# Side-chain changes in a minibinder against GreAB

The target is the transcription elongation factor GreAB from Bordetella.

Target sequence: MSASHTERIFSELDRVRIERLAARFPTPDGLPHAVLEGFDEGDFLMPSDIPSDVVTVNSRLLVRDQDGAEREITICYPSEADAPKGFISVLSPVGGHLLGHRVGATVSWVDASGTPATLHIEALLFQPEASGELAL

Starting binder sequence: SMTDEEKEEDIEELAEGIKELYELLKDDPEYKKLMEKAIKKFKKDVPNAKSLKQIYFVFEKLYYQFLAKYLEYEKEQ

Structure prediction before any mutation:
């Protein structure tokens, strides 16, 4: 885990939408969505106030796993999820743990099988809030 | 996962929200143009939706497109 939960920043627009979707699409095992746990320990800002290095929904980012393999992913809403193409639902464990962190953060958690997972955020290739493209 | 009844009720709620947001912004010509563009896309997407789940997400997307425009509008004063 990062050293400070107060370093996570979320869009109020993403928050409202995520909370509505999470209520309607519970996890298969009944456990809380990872993203909702993050909301308890983060700050919420209006989209125009979001720093340009914060991972938000519909951001495209470059991540590196603990084996050094890099890949591009886009955090997205569930209707657009397509894991083989790198479109990762914000309601998934991966999406939920990455949201709100900044470029340069290393994010760790334990997956459902009990196995440690770690991703490093190398770059933010596109952020809707910075580009002014909030339509999606 | 939501039942069909729950999706239908939620679609009605979204539609009401869309109407409310439209009424809040329609008197600003720039925002009216942006909303009408989104409505045009919406009108093409609804007939192409092949399930109630797809219809739900078409409405949900339009609602949040309008909400995003409303938040920009409020920020501008």
């Amino acid at each position: 885990m990062s050293a400070s939960h107060t370093e996570r920043i979320f869009s109020e627009l993403d928050r409202v939408r995520i909370e509505r979707l999470a209520a309607r699409f519970p996890t298969p095992d009944g456990l809380p969505h990872a993203v909702l746990e993050g909301f308890d320990e983060g700050d919420f800002l209006m989209p125009s106030d979001i720093p340009s290095d914060v991972v938000t929904v519909n951001s495209r980012l470059l991540v590196r796993d603990q084996d050094g393999a890099e890949r591009e992913i886009t955090i997205c809403y569930p209707s657009e999820a397509d894991a083989p193409k790198g479109f990762i639902s914000v309601l998934s464990p991966v999406g939920g743990h990455l949201l709100g962190h900044r470029v340069g953060a290393t994010v760790s958690w334990v997956d459902a099988s009990g196995t440690p997972a770690t991703l490093h955020i190398e770059a933010l290739l596109f952020q809707p809030e910075a580009s002014g493209e909030l339509a999606l | 996962s939501m039942t069909d009844e729950e999706k239908e009720e939620d679609i009605e709620e979204l539609a009401e929200g869309i109407k409310e947001l439209y009424e809040l912004l329609k008197d600003d010509p720039e925002y009216k143009k942006l909303m009408e563009k989104a409505i045009k896309k919406f009108k093409k997407d609804v007939p192409n939706a092949k399930s109630l789940k797809q219809i739900y997400f078409v409405f949900e997307k339009l609602y949040y497109q309008f909400l995003a425009k409303y938040l920009e509008y409020e920020k501008e004063q």

Every structure here, and every verdict on whether a change strengthens, weakens or preserves binding, is computed rather than measured.

## Helix 1 and its neighbours

The E13W + L14Q + E60L form of the binder is predicted to grip the target less tightly than the starting design, which serves as the initial reference. The changes replace glutamates in helices 1 and 3 with hydrophobic residues and make position 14, in helix 1, polar. Neither design can be placed reliably on the target, so contacts cannot explain the difference. Each mutant is built on the reference and replaces it only by improving on it, so these changes are dropped.

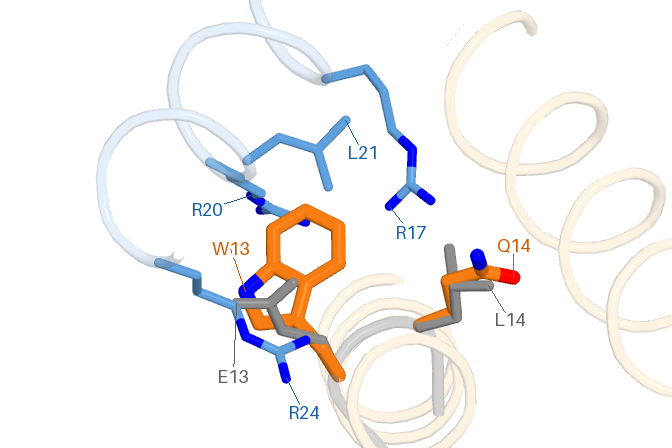
E13W + L14Q near target Arg17, Arg20, Leu21 and Arg24, with the old binder laid onto the new pose, old side chains in gray, new ones in orange and target residues in blue. Throughout, dashed lines are the polar contacts of just the one model drawn; the description keeps to bonds found in a majority of the models.

With L14Y + F42A, predicted binding improves greatly over the reference. The binder now takes a well-defined position, in which its Tyr14 lies against target Arg20 and forms a hydrogen bond to it. Tyrosine suits an arginine partner because it offers a flat ring and a hydroxyl, neither of which leucine has. Ala42, in binder helix 2, makes no lasting contact with the target. The tyrosine is the more obvious explanation, although the two effects cannot be separated. This mutant becomes the reference.

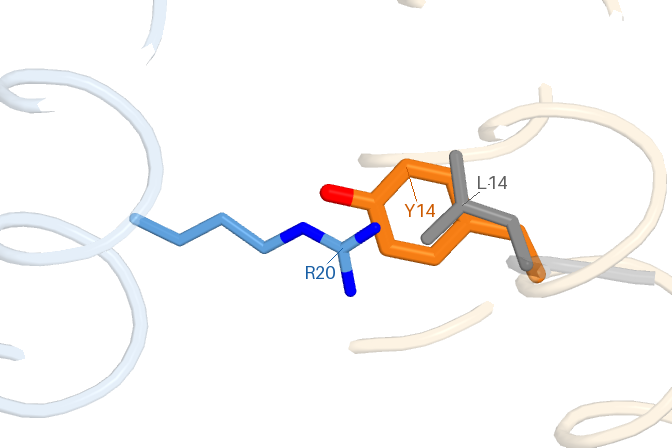
L14Y beside target Arg20.

## Along helix 3

The A38L + P47K + E72M mutant is expected to bind more tightly than the reference. In binder helix 3, Glu72 only grazes target Leu134, whereas Met72 settles against it, a plausible gain from pairing nonpolar side chains. In helix 2, position 38 gives up a marginal contact with target Leu136, and position 47 has no stable partner before or after. Elsewhere, binder Gln65 leaves target Leu136, and binder Lys75 loses its hydrogen bond to Ser48 and salt bridge to Asp49. No single change can be credited, and all three pass into the new reference.

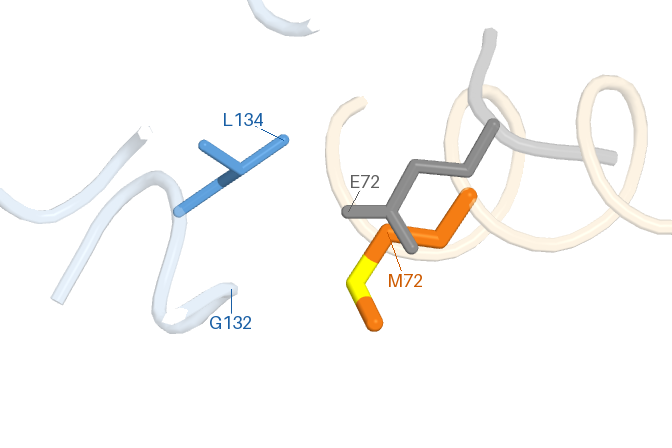
E72M beside target Gly132 and Leu134.

All told, the Y14F + K53Y + K61F mutant binds far more weakly in the model, and it is set aside. Phe14 lacks the hydroxyl for hydrogen bonding to target Arg20. In helix 3, Phe61 cannot reproduce the salt bridge from Lys61 to target Glu80, and Tyr53 replaces a lysine that just brushes target Phe25. The missing polar interactions are a reasonable suspect, but the mutant has no dependable bound structure in which to check.

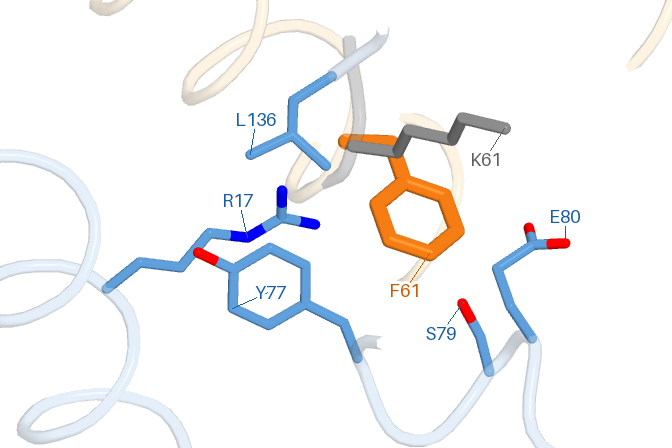
K61F among target Arg17, Tyr77, Ser79, Glu80 and Leu136.

## The acidic patch and its surroundings

The D10E + E60D + K61G mutant shows sharply reduced predicted binding, so the reference stands. In helix 1, Glu10 keeps the salt bridges that Asp10 makes with target Arg20 and Arg24 and also rests on Arg24, but binder Glu13 loses its bridge to Arg20. In helix 3, the shorter Asp60 still pairs with target Arg17 but no longer packs against Arg17 or Leu21. Gly61 forfeits the bridge to target Glu80, scarcely reaches Arg17, and may also loosen the helix. New packing by binder Lys53 on target Phe25, and by binder Phe57 on Leu21 and Pro78, apparently does not compensate.

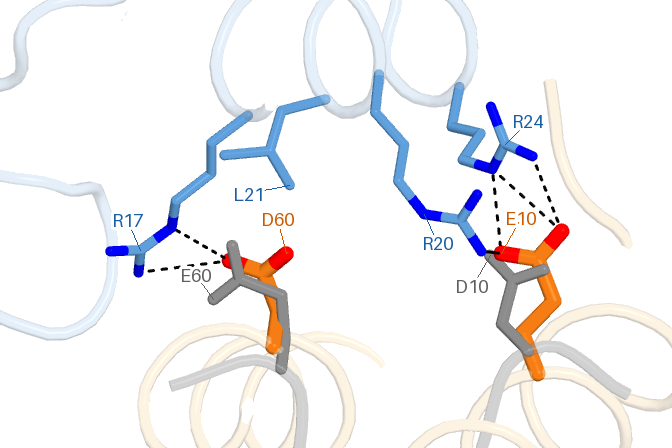
D10E + E60D with target Arg17, Arg20, Leu21 and Arg24.

The model suggests that D10Y + Q65E + A68F severely hinders recognition of the target, and the changes are not kept. Tyr10 removes the charge that pairs with target Arg20 and Arg24. In the reference, helix 3 meets a target loop, with binder Gln65 against Ala135 and binder Ala68 against Leu134 and Ala135. A carboxylate and a large ring may fit poorly there, though the mutant's placement is too uncertain to show this.

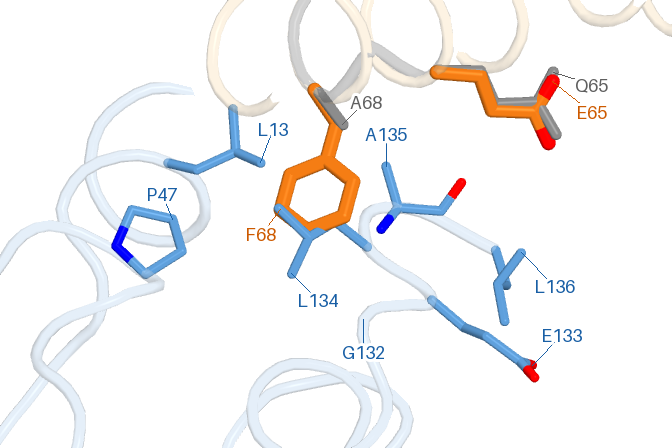
A68F + Q65E laid onto the earlier design's pose, near target Leu13, Pro47 and Gly132 through Leu136.

The D10I + F57R + E60D form is predicted to grip the target much less tightly, and it too is discarded. No trustworthy complex emerges, so the old contacts are the only guide. Ile10 cannot form salt bridges, and Asp60 shortens the side chain that reaches target Leu21. Arg57 replaces a helix 3 ring that lies on target Phe25 and Ser79, and it brings positive charge toward a surface already rich in arginine.

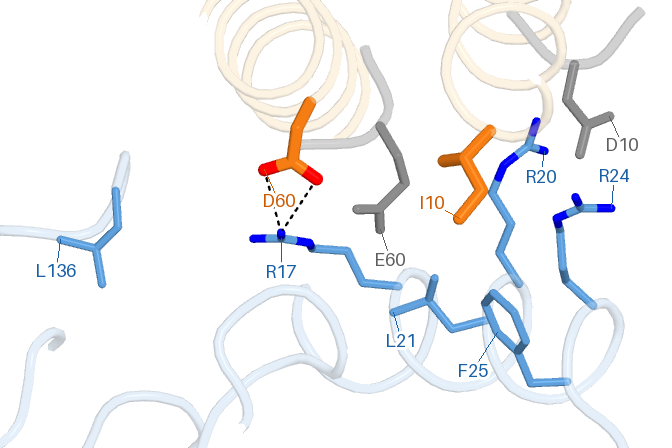
E60D + D10I with target Arg17, Arg20, Leu21, Arg24 and Phe25.

With E13L + Q65F + A68V, computed binding deteriorates steeply against the reference, which is retained. Leu13 in binder helix 1 cannot keep the glutamate's salt bridge to target Arg20, while Phe65 and Val68 add bulk where the binder meets target Leu134 and Ala135. Lost charge pairing and crowding are both possible causes, but the model finds no settled arrangement that would distinguish them.

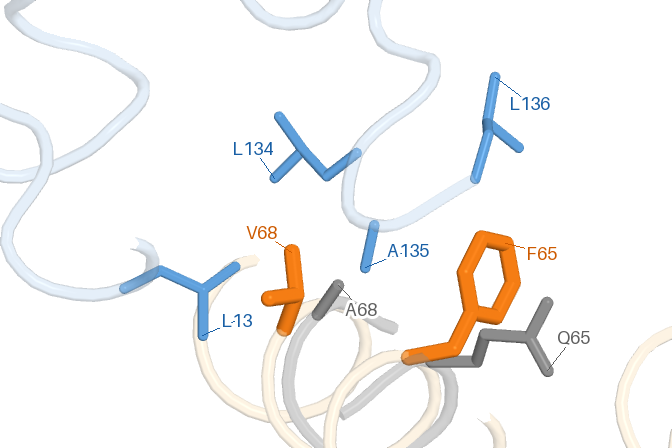
A68V + Q65F laid onto the earlier design's pose, near target Leu13, Leu134, Ala135 and Leu136.

The E60D + E74K mutant is expected to bind less tightly than the reference and is not carried forward. Binder position 74, in helix 3, has no persistent target contact with either side chain, which directs attention to position 60. Asp60 preserves the salt bridge to target Arg17 but loses the packing against Arg17 and Leu21. The likely lesson is that glutamate contributes through its extra methylene as well as its charge, although a longer-range effect of the charge reversal at 74 is not excluded.

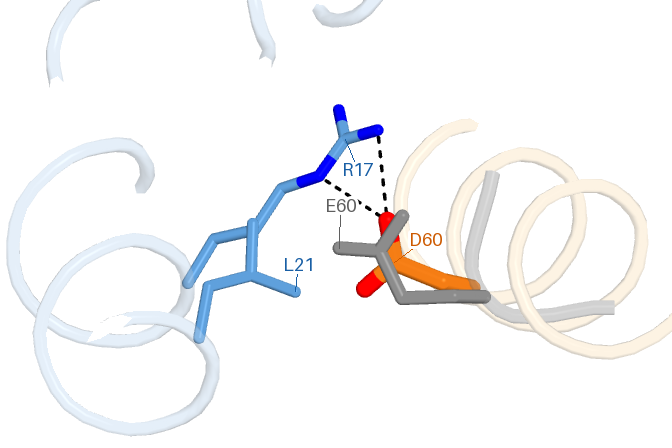
E60D beside target Arg17 and Leu21.

Overall, the M2D + D10E mutant is modelled as binding far more weakly, leaving the reference in place. Met2, in the binder's N-terminal loop, lies across target Arg24 and Phe25, and Asp2 trades this packing for a salt bridge to Arg24. Glu10 pairs with Arg24 as well, but here loses Arg20. Binder Lys53 gains packing on target Phe25. It appears that extra charge at Arg24 is a poor substitute for the contacts given up.

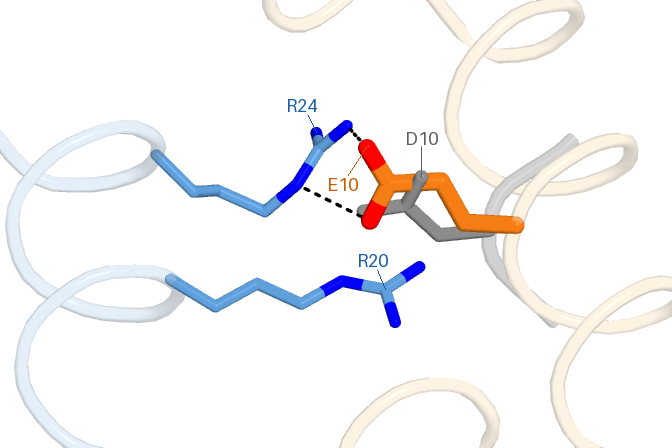
D10E beside target Arg20 and Arg24.

The D10F + Y56M mutant shows greatly reduced binding in the prediction and is dropped. Phe10 leans on target Arg24 but cannot make the aspartate's salt bridges. In helix 3, Met56 hardly reaches target Phe25, against which Tyr56 packs. The binder also shifts, separating its Met2 from target Phe25 and its Glu60 from target Leu21, which suggests that one or both original residues help hold it in register.

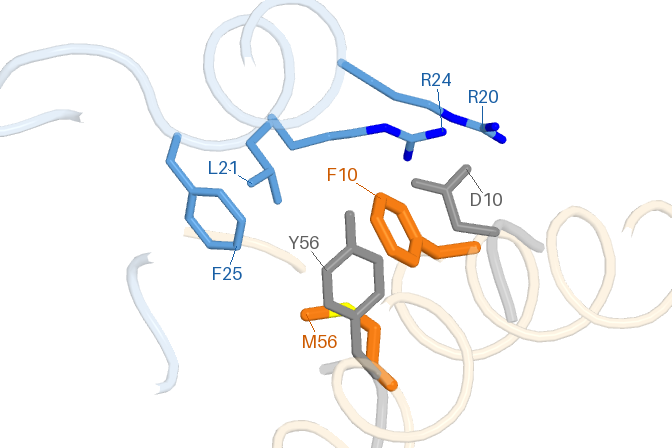
D10F + Y56M with target Arg20, Leu21, Arg24 and Phe25.

The model suggests that D10T + E13W + E60L strongly impairs recognition, so the reference is unchanged. Together these changes strip away the carboxylates that pair with target Arg17, Arg20 and Arg24. The binder can no longer be positioned with any certainty, consistent with a need for negative charge opposite this target helix.

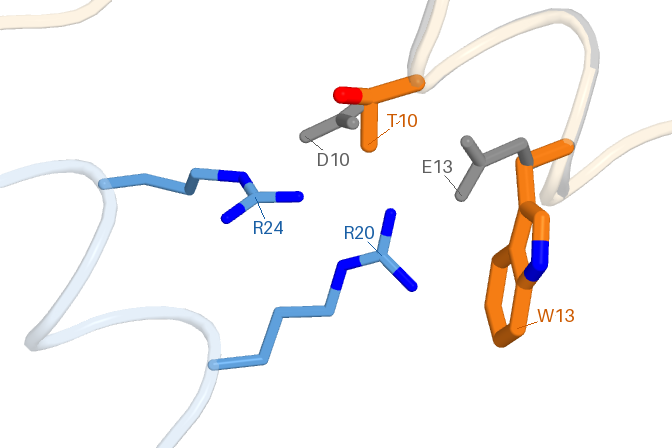
E13W + D10T laid onto the earlier design's pose, near target Arg20 and Arg24.

## The contact face of helix 3

The K53L + K61R + K69L form is predicted to grip the target more tightly. Leu53 packs against target Phe25, which the lysine only skims, and Arg61 maintains the salt bridge to target Glu80. Leu69 reaches target Ala135, where Lys69 has no regular contact, and binder Gln65 regains its packing on target Leu136. Better coverage of nonpolar surface is a plausible explanation, although no change is tested alone. This mutant becomes the reference.

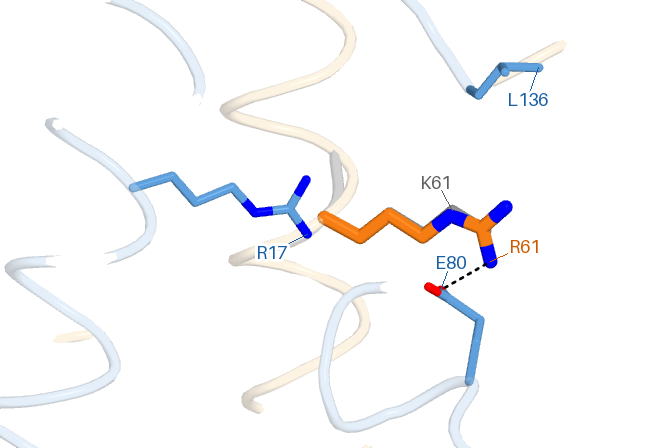
K61R with target Arg17, Glu80 and Leu136.

With Q65D + L67S, predicted binding falls far below that of the reference, and neither change is kept. Binder Gln65 normally rests on target Ala135 and Leu136, and binder Leu67 on target Leu13. The replacements are shorter and more polar, so they probably cover these nonpolar residues poorly. The mutant yields no reliable complex to confirm this.

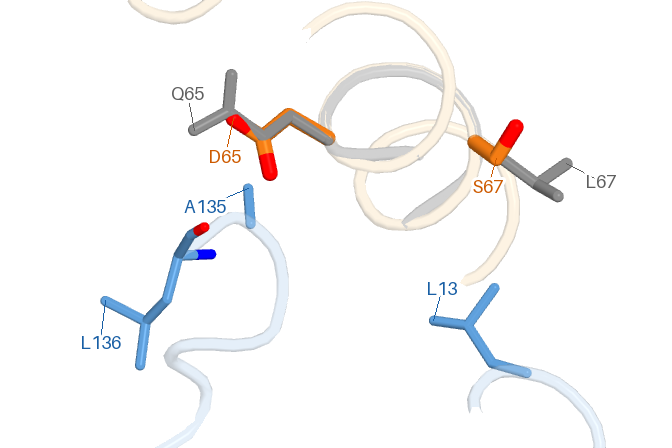
Q65D + L67S laid onto the earlier design's pose, near target Leu13, Ala135 and Leu136.

The E30K + R61K + M72Q mutant is expected to bind about as tightly as the reference, and so does not replace it. Position 30, in binder helix 2, engages the target in neither form. Lys61 keeps the bridge to target Glu80 and adds a hydrogen bond to the backbone of Leu136, while Gln72 exchanges methionine's packing for glancing contacts with target Gly132 and Leu134. Either these differences are minor or they offset one another.

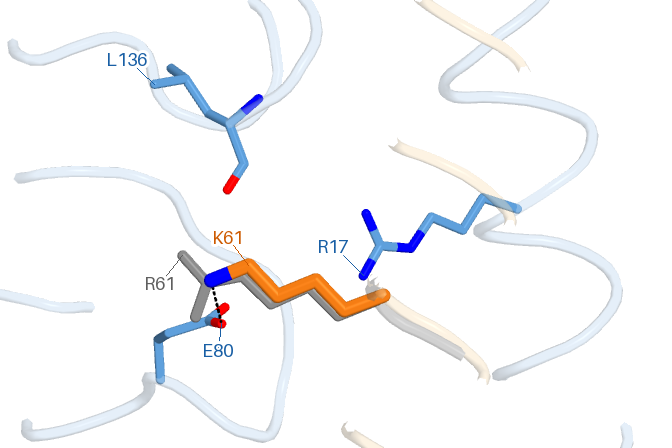
R61K with target Arg17, Glu80 and Leu136.

All told, the R61K + Y64F + E74K mutant binds much like the reference in the model, and it is not adopted. Lys61 again pairs with target Glu80, and Lys74 finds no steady partner. Phe64 retains the tyrosine's packing on target Arg17 and also meets Val16, suggesting that the hydroxyl at this position is dispensable.

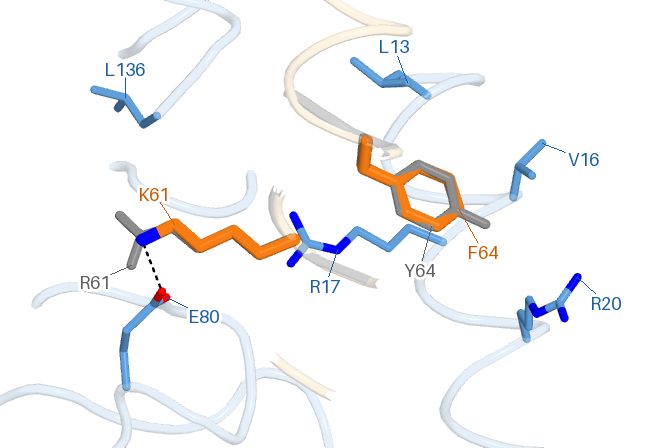
Y64F + R61K with target Leu13, Val16, Arg17, Arg20, Glu80 and Leu136.

## The whole interface

The best design carries L14Y + A38L + F42A + P47K + K53L + K61R + K69L + E72M. It is predicted to bind far better than the start, and its interface is modelled with confidence.

Final binder sequence: SMTDEEKEEDIEEYAEGIKELYELLKDDPEYKKLMEKLIKKAKKDVKNAKSLLQIYFVFERLYYQFLALYLMYEKEQ

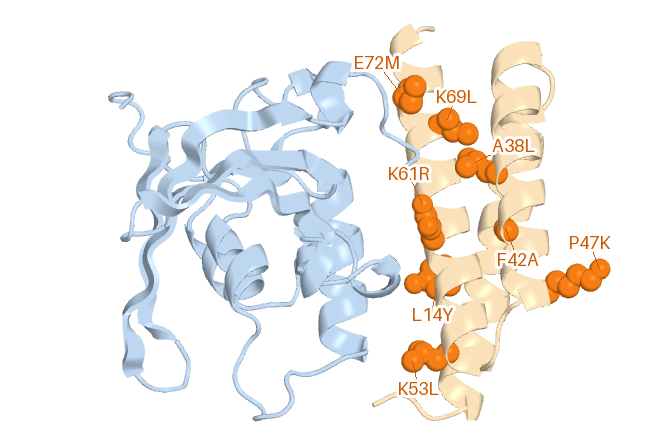
The whole final complex, with the target in pale blue, the binder in pale orange and side chains that differ from the start as orange spheres.

The predictions favor a binder that meets the target's arginines with acidic side chains: Asp10 for Arg20 and Arg24, Glu13 for Arg20, and Glu60 for Arg17, with enough length to reach Leu21. Binder Tyr14 adds a ring and a hydrogen bond at Arg20. Position 64 accepts tyrosine or phenylalanine against target Arg17, and position 61 accepts arginine or lysine opposite target Glu80.

Around these charges, the predictions favor mostly nonpolar packing. Binder Met2, Leu53, Tyr56 and Phe57 gather around target Phe25. Binder Leu67 and Leu71 cover target Leu13, with Leu71 extending to Met46 and Pro47. Binder Gln65, Ala68, Leu69 and Met72 line the target loop from Leu134 to Leu136, though glutamine appears tolerable at 72.

Because the changes come in groups, the cautions are inferences. The predictions argue against replacing Asp10, even with glutamate, shortening Glu60, removing the charge at 13 or 61, or losing the hydroxyl of Tyr14. They also disfavor giving up the rings at 56 and 57, enlarging Ala68, and placing acidic or small polar side chains at 2, 65 and 67.